Side-chain replacements in a nanobody against ribosomal protein uS8

The target is small ribosomal subunit protein uS8: MYTDPIADYLTRVRNAVAANHKVVEIPASNLKKEITKILFDQGYILSYKFEQNTVQGSIKIALKYDKDTKEPVIKDIQRISKPGLRKYAGAAKLPRILNGLGIAIVSTSKGLMTGKQAKQLNVGGEVICYVY

The starting nanobody, numbered sequentially and not by an antibody scheme, is: QVQLQESGGGLVQAGGSLRLSCAASGSFIDIRIMGWYRQAPGKQRELVAHSLPNGRTYYADSVKGRFTISRDNAKNTVYLQMNSLKPEDTAVYYCNALVFVDGGYLGDYWGQGTQVTVSS

Computed backbone of the complex, before any changes:
């Protein structure tokens, strides 16, 4: 059996959003921390905190909801590249998510970034997930 | 590859109704998000509505209460019921789909567009 800690991270976020939770706590890793920073920078989450409360540490994410409609700001979040079937794209072939309303998160030789950032730098990479 | 086919556009008087349809076709497709955008002359393409796999829908503020998006997953078809049409709704309407295709690759596909014209 192959494990996918990133799919677990995305599923925990998706489930917490579906349950209208204010906060979700997820075991930390460097890649999960980088995804979390992108979600914050792109406006999908309200805030985050990295805690070293165990040897592994944890990520606390404050989830974001529209004040008027109460709808979650994260409408959909899905794994693309998986350990059993990796998905790579060159800069020109990086997916554009919903006319720019969403983002792809791409692991490149220059670090983890959005597909838009990767295209601007003319780098491709592994397409990790999309967020809308 | 995925192809999107729109239908149902045309000329209608203000206050009238139209129903747009968009069917997606292709082998081994998993459609995640379908929706409608529109573009009036001289303006940027704007979102009208999205339909998500979990049944949730999202609308632009300018069409809330007048337009309804619905989806038939068995036919890979999305519909846009447009009621109480106004001249400012005049635009080319584009169907859009975010799809996992053969091999699990993600694609963002567009139809050719259908003209909706609302006369005063």
């Amino acid at each position: 059996m192959y494990t996918d800690p990133i799919a677990d991270y995305l599923t925990r976020v998706r489930n917490a959003v579906a349950a209208n939770h204010k906060v979700v706590e997820i075991p930390a890793s460097n890649l999960k921390k980088e995804i979390t920073k992108i979600l914050f920078d792109q406006g999908y989450i309200l805030s985050y905190k990295f805690e070293q409360n165990t040897v592994q540490g944890s990520i606390k994410i404050a989830l974001k909801y529209d004040k008027d409609t109460k709808e979650p700001v994260i409408k959909d979040i899905q794994r693309i590249s998986k350990p059993g079937l990796r998905k790579y794209a060159g800069a020109a072939k990086l997916p554009r998510i919903l006319n720019g309303l969403g983002i792809a998160i791409v692991s490149t030789s220059k670090g983890l970034m959005t597909g838009k950032q990767a295209k601007q730098l003319n780098v491709g990479g592994e397409v990790i997930c999309y967020v809308y | 590859q995925v192809q999107l086919q729109e239908s149902g556009g045309g000329l209608v008087q203000a206050g009238g109704s139209l129903r747009l349809s968009c069917a997606a076709s292709g082998s081994f497709i998993d459609i995640r998000i379908m929706g409608w955008y529109r573009q009036a002359p001289g303006k940027q393409r704007e979102l009208v509505a999205h339909s998500l796999p979990n049944g949730r829908t999202y609308y632009a503020d300018s069409v809330k209460g007048r337009f309804t998006i619905s989806r038939d997953n068995a036919k890979n078809t999305v519909y846009l019921q447009m009621n109480s049409l106004k001249p400012e709704d005049t635009a080319v309407y584009y169907c859009n789909a975010l799809v996992f295709v053969d091999g699990g690759y993600l694609g963002d596909y567009w139809g050719q567009g259908t003209q909706v014209t609302v006369s005063s």

All structures and binding effects here are predicted from computer-built interfaces, not measured.

The first variant is L52F, in CDR2, where the binder's leucine rests against target K75. The model reports greatly impaired binding relative to the starting design, which remains the baseline. The variant has no reliable placement on the target, so crowding by the larger ring is only a possible explanation.

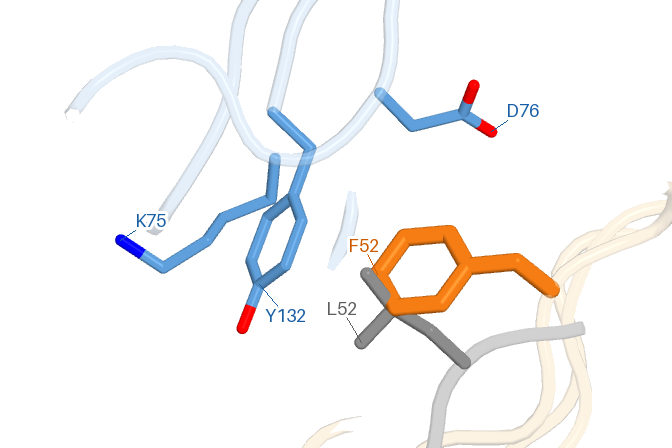
L52F beside target K75, D76 and Y132, with the old side chain in gray, the new one in orange and target residues in blue. The close-ups each come from a single predicted structure, whose polar contacts are dashed; the description keeps to bonds found in a majority of the models.

Y58D/G107Y replaces a CDR2 tyrosine that lies against target K75 and a CDR3 glycine with no persistent contact. The pair is a predicted gain for binding and becomes the baseline. D58 stays against K75, forms a salt bridge with it and hydrogen-bonds to target Y132, while Y107 finds no regular partner. Binder I33 leaves Y132, but binder R32 now engages target D76, Q78 and Y130. A carboxylate beside a lysine is a plausible source of the gain, although neither replacement is tested alone.

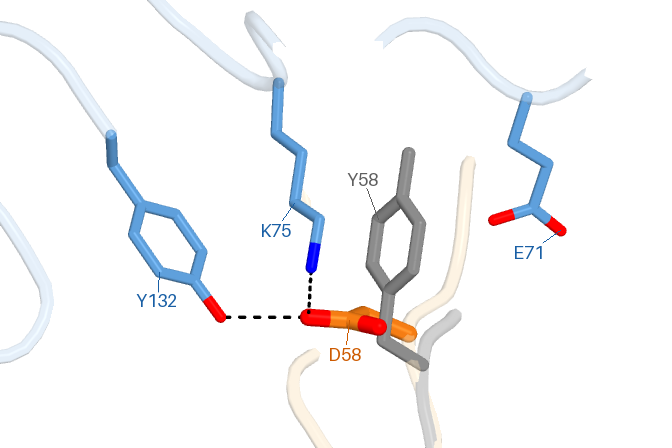
Y58D with target E71, K75 and Y132.

L52F recurs on this baseline, where the leucine touches both K75 and Y132 of the target. With this replacement, predicted affinity falls sharply, and the leucine stays. The phenylalanine reaches the same two residues, but binder P53 loses contact with target D76, and binder R32 its hydrogen bond to target Y130. The ring may be too bulky to fit without shifting its neighbours, which would suit both results at this position.

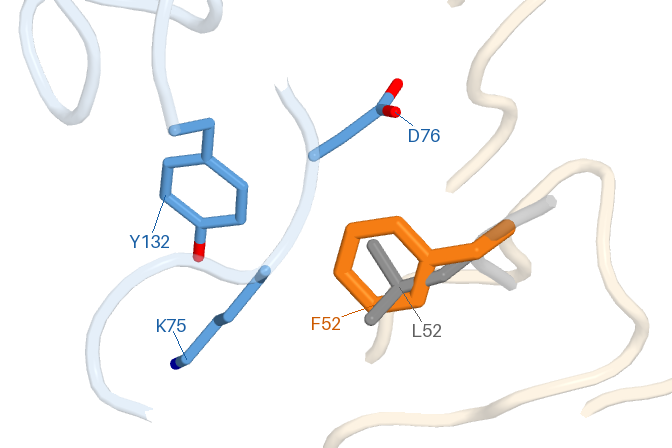
L52F on the Y58D/G107Y baseline, with target K75, D76 and Y132.

R32Y/I33V alters adjacent CDR1 residues. The arginine pairs with target D76, lies against Q78 and hydrogen-bonds to Y130, while the isoleucine touches target L98. This variant is expected to lose much of its affinity and is set aside. No dependable bound structure emerges. Loss of the salt bridge is a reasonable suspect, but its effect cannot be separated from that of shortening I33.

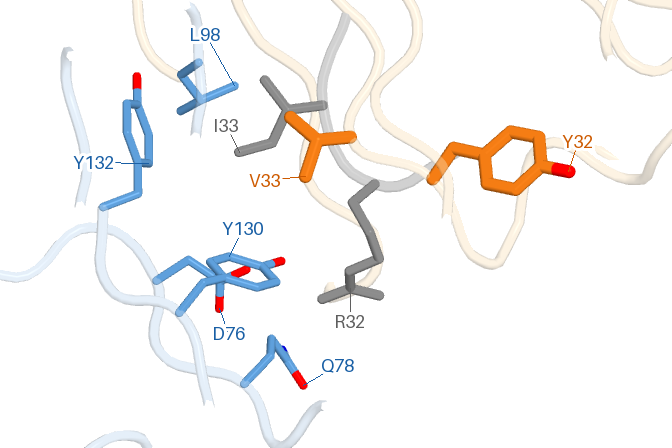
R32Y/I33V with target D76, Q78, L98, Y130 and Y132.

R32Y/L106P combines the same replacement of the D76-paired arginine with one in CDR3, where the leucine contacts target I80 and Y130. The calculation returns severely impaired binding, and the baseline stands. Again the binder cannot be positioned with confidence. Suspicion falls on R32Y, which is shared with the preceding variant, though this pair alone cannot assign the cause.

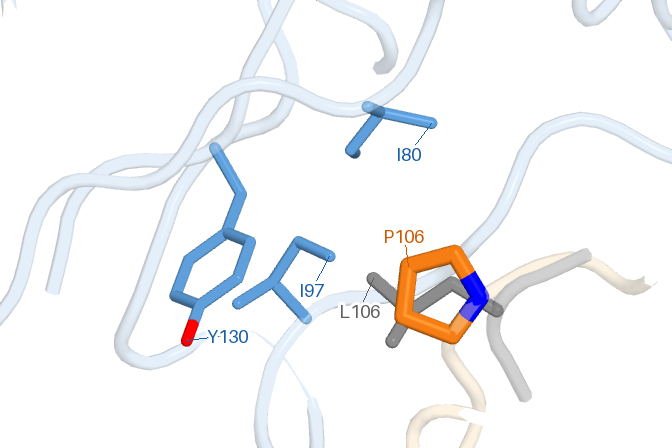
The L106P replacement of R32Y/L106P, with target I80, I97 and Y130.

L106P next appears alone, removing the leucine that touches target I80 and Y130. By the model's account it is a gain for binding, and it joins the baseline. The proline keeps only the I80 contact, but neighbouring Y105 now reaches target P95 and hydrogen-bonds to the backbone of target K93, and binder I33 meets target D76. In exchange, binder F100 leaves I80 and binder R32 loses its bond to Y130. Proline restricts the backbone and may hold CDR3 in a favorable shape. The result also implicates R32Y in the preceding loss.

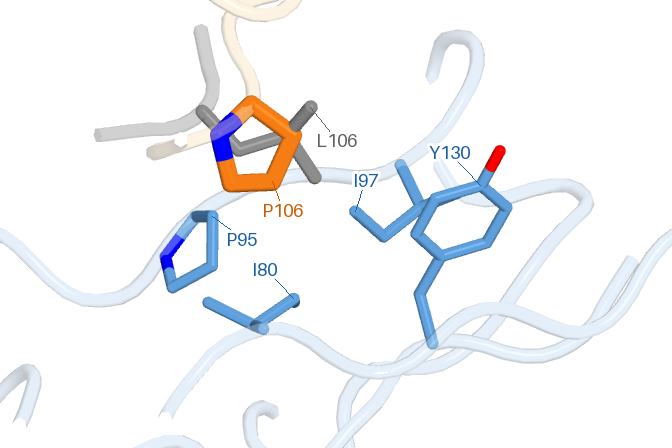
L106P with target I80, P95, I97 and Y130.

N54R places a long, positive side chain at a CDR2 position that has no lasting contact with the target. In that event, predicted affinity stays about level, and the baseline is unchanged. The arginine only grazes target N15 and A18, which suggests that it lies too far toward the rim to contribute much.

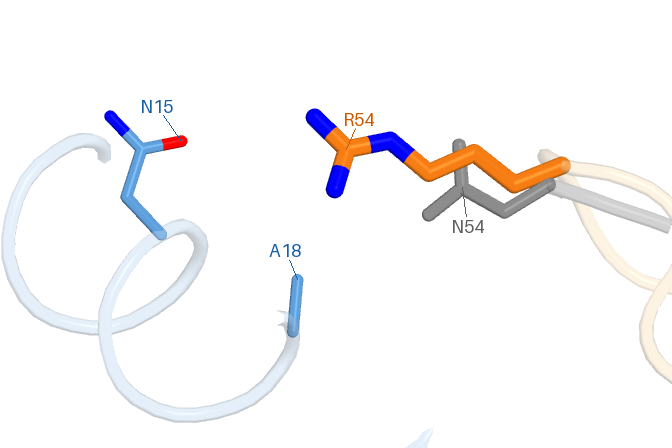
N54R with target N15 and A18.

R32L puts an aliphatic residue in place of the CDR1 arginine that pairs with target D76 and leans on Q78. The variant is predicted to lose a great deal of affinity and is dropped. The leucine settles against target Y130 instead. Binder I33 also gains Y130 and binder Y107 bonds to the target's K93 backbone, while binder F100 and Y105 lose target Y130 and K87, respectively. The new contacts apparently cannot compensate for the missing charge pair and the rearrangement around it.

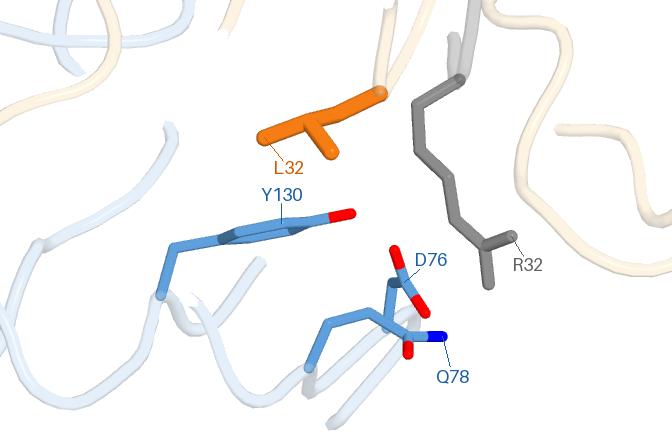
R32L with target D76, Q78 and Y130.

R56K exchanges one positive residue for another in CDR2, where the baseline's arginine brushes target V17, A18, E71 and P72. The model indicates essentially unaltered binding, and arginine is retained. The lysine forms a salt bridge with E71, while binder I33 loses target D76. These changes may offset each other, or a peripheral salt bridge may be worth little in competition with water.

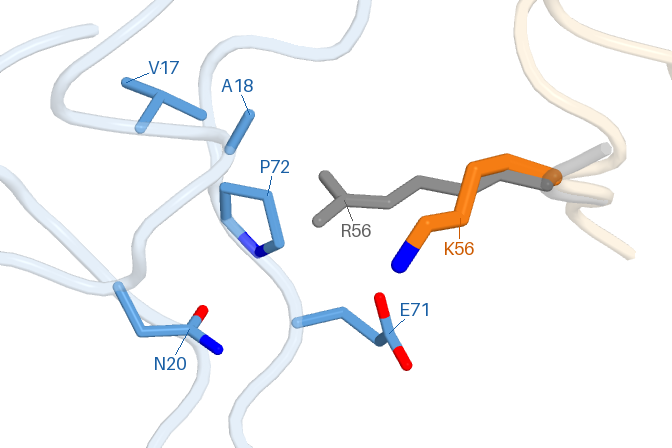
R56K with target V17, A18, N20, E71 and P72.

H50I/D108I makes two polar residues hydrophobic. H50, in CDR2, contacts target L98 and Y132 and hydrogen-bonds to the latter. D108, in CDR3, touches target L98 and hydrogen-bonds to the backbone of L98 and N99. In the prediction this is a large loss for binding, and neither replacement is kept. I50 retains only its packing with Y132, and I108 merely skims target R96. Binder Y37, L98 and G103 lose contacts too. Isoleucine side chains cannot supply the lost hydrogen bonds, a likely cause, though the share of each replacement is unknown.

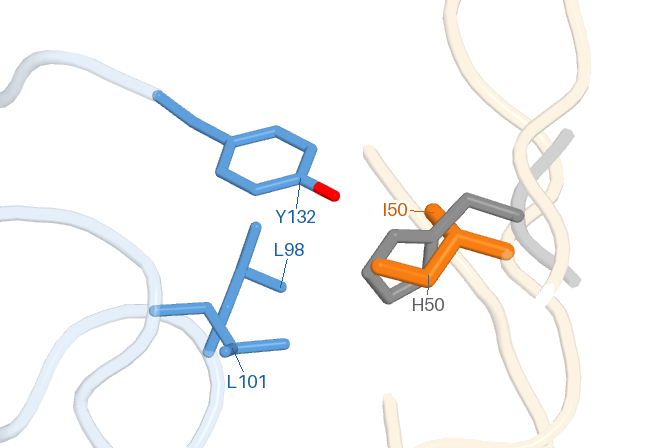
The H50I replacement of H50I/D108I, with target L98, L101 and Y132.

N96D introduces a negative charge at the base of CDR3, where the asparagine has only glancing contact with target L98. With this change, affinity is expected to decrease, so the asparagine remains. The aspartate touches L98 just as lightly, and the contacts do not explain the loss. A charge in a sheltered position may be costly.

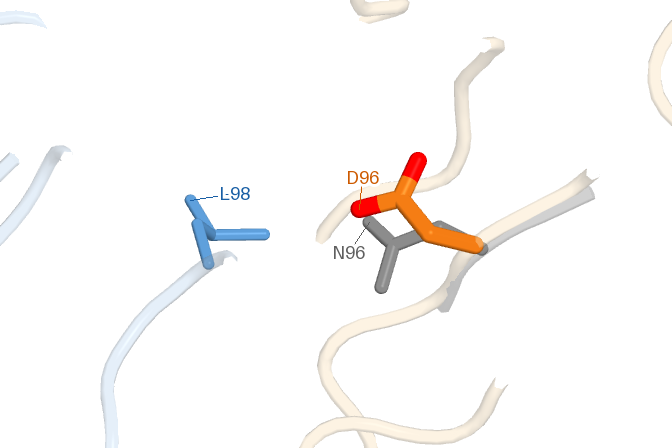
N96D with target L98.

F100Y adds a hydroxyl to the CDR3 ring that sits against target Y130. The variant loses affinity in the model and is not carried forward. The tyrosine keeps Y130 and hydrogen-bonds to the backbone of target R79, and binder Y105 gains target I80. These added contacts do not account for the result. Perhaps stripping water from the hydroxyl costs more than its new bond returns.

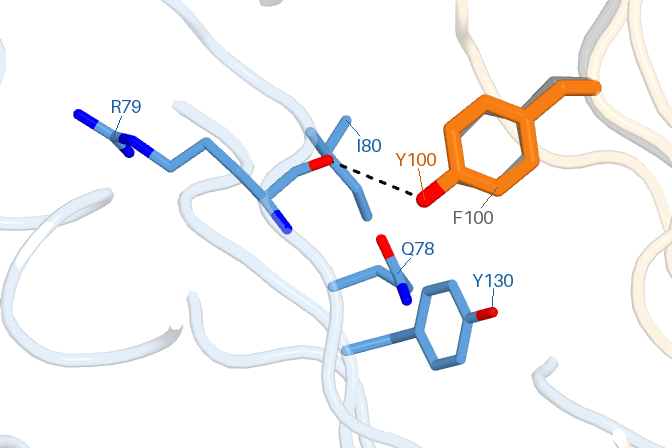
F100Y with target Q78, R79, I80 and Y130.

Y105I replaces a CDR3 tyrosine that lies across target K87, P95 and V127 and hydrogen-bonds to the K93 backbone. The computed result is improved binding, making this variant the baseline. Isoleucine preserves the packing, while binder Y107 takes over the bond to K93 and also touches P95. Binder P106 gains target Y130, although binder I33 leaves target D76 and binder G103 loses its backbone bond to K87. The smaller side chain seems to cover the same nonpolar surface while making room for Y107.

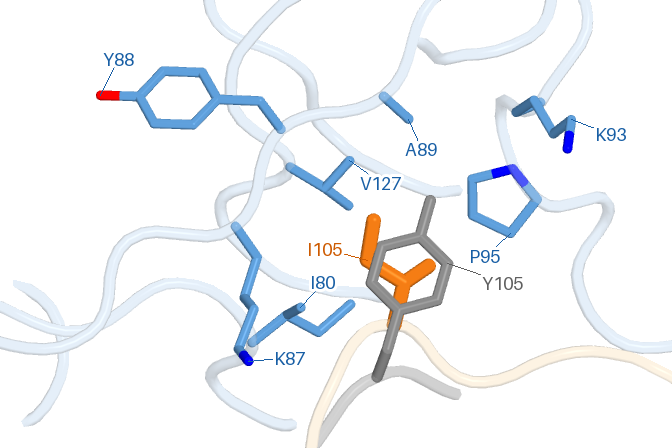
Y105I with target residues including K87, K93, P95 and V127.

D108L replaces the CDR3 aspartate that touches target L98 and bonds to the backbone of L98 and N99. Judged by the model, it is a heavy loss for binding, and the aspartate stays. The leucine contacts target L98, N99 and L101, its backbone bonds to that of target R96 and I97, and some earlier contacts return elsewhere. However, the aspartate's bonds vanish, binder I33 leaves target L98, and framework Y37 of the binder loses both its bond to that residue's backbone and its contact with N99. The original polar arrangement on this target loop appears to be worth more than all the additions.

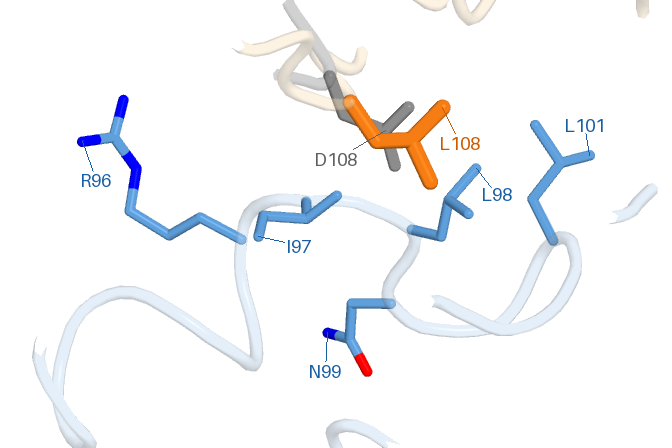
D108L with target R96, I97, L98, N99 and L101.

Y107L removes the CDR3 ring that now rests on target P95 and hydrogen-bonds to the K93 backbone. With leucine here, modelled affinity decreases, and the baseline holds. The new residue makes no sustained contact, probably because it is shorter and lacks a hydroxyl. A tyrosine that had no partner when introduced thus seems useful now that its neighbours have changed.

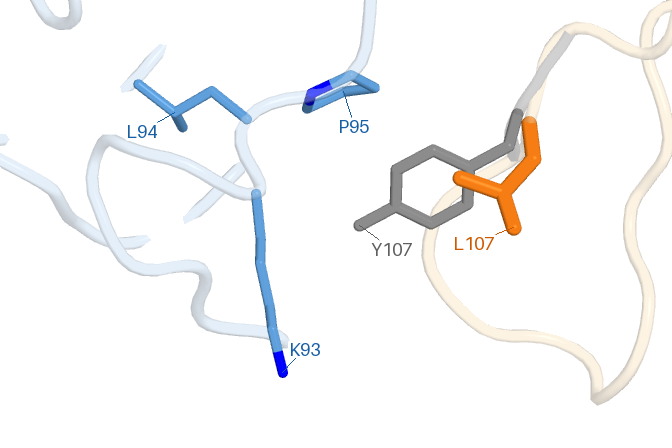
Y107L with target K93, L94 and P95.

R32F puts a nonpolar ring where the CDR1 arginine meets target D76 and Q78. The variant is predicted to have far less affinity and is discarded. It yields no trustworthy bound arrangement to inspect. Like tyrosine and leucine, phenylalanine cannot form the salt bridge to D76, the simplest explanation for the losses at this position.

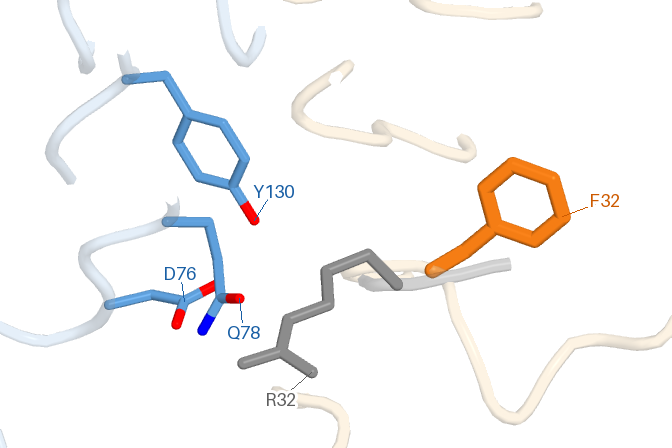
R32F laid onto the baseline's pose, with target D76, Q78 and Y130.

D108N swaps the aspartate bonded to the backbone of target L98 and N99 for a neutral amide of similar shape. The model's output is impaired binding, and the replacement is not adopted. Asparagine keeps the bond to L98 but loses the packing there and the bond to N99. A carboxylate can accept hydrogen bonds through both oxygens, which may explain why asparagine is only a partial substitute and nonpolar side chains are poorer still.

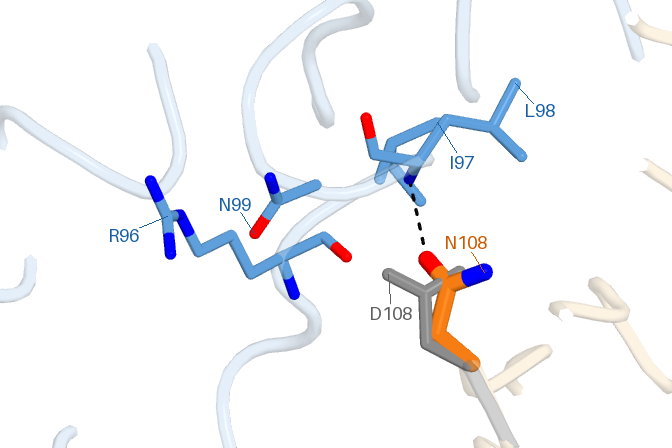
D108N with target R96, I97, L98 and N99.

The best design overall carries Y58D/Y105I/L106P/G107Y. It is predicted to bind far better than the starting nanobody, and its interface is modelled with confidence.

Its sequence is: QVQLQESGGGLVQAGGSLRLSCAASGSFIDIRIMGWYRQAPGKQRELVAHSLPNGRTDYADSVKGRFTISRDNAKNTVYLQMNSLKPEDTAVYYCNALVFVDGGIPYDYWGQGTQVTVSS

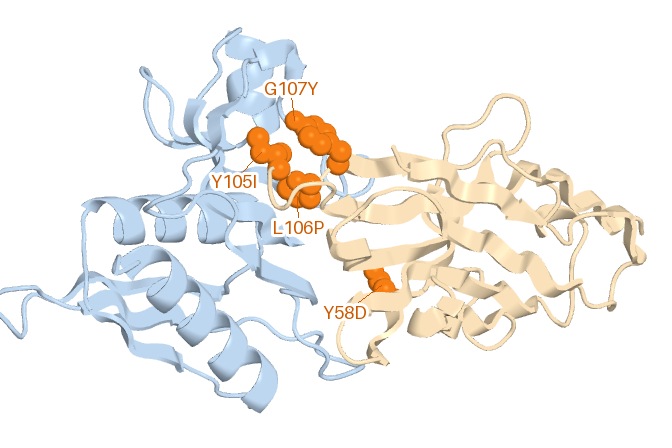
The final complex, with the target in pale blue, the binder in pale orange and the side chains that differ from the start as orange spheres.

For this target, the predictions favor two charged anchors on the binder: arginine at 32, paired with target D76, and aspartate at 108, bonded to the backbone of target L98 and N99. Binder I33, Y37, L47, L98 and W110 gather around that same target loop. In CDR2, the favored design keeps leucine at 52 against target K75 and Y132, with H50 and D58 hydrogen-bonding to Y132, although the evidence for those two comes only from paired replacements. In CDR3, the predictions prefer phenylalanine at 100 against target Y130, a compact isoleucine at 105 on target K87, P95 and V127, proline at 106 beside target I80, and tyrosine at 107 reaching the target's K93 backbone.

They disfavor uncharged replacements at binder positions 32 and 108, a bulky ring at 52, a negative charge at 96, an added hydroxyl at 100 and leucine at 107. The rim replacements at 54 and 56 make little predicted difference. Additional contacts alone do not ensure stronger computed binding, and the favored variants are those that keep the polar anchors while refining the fit around them.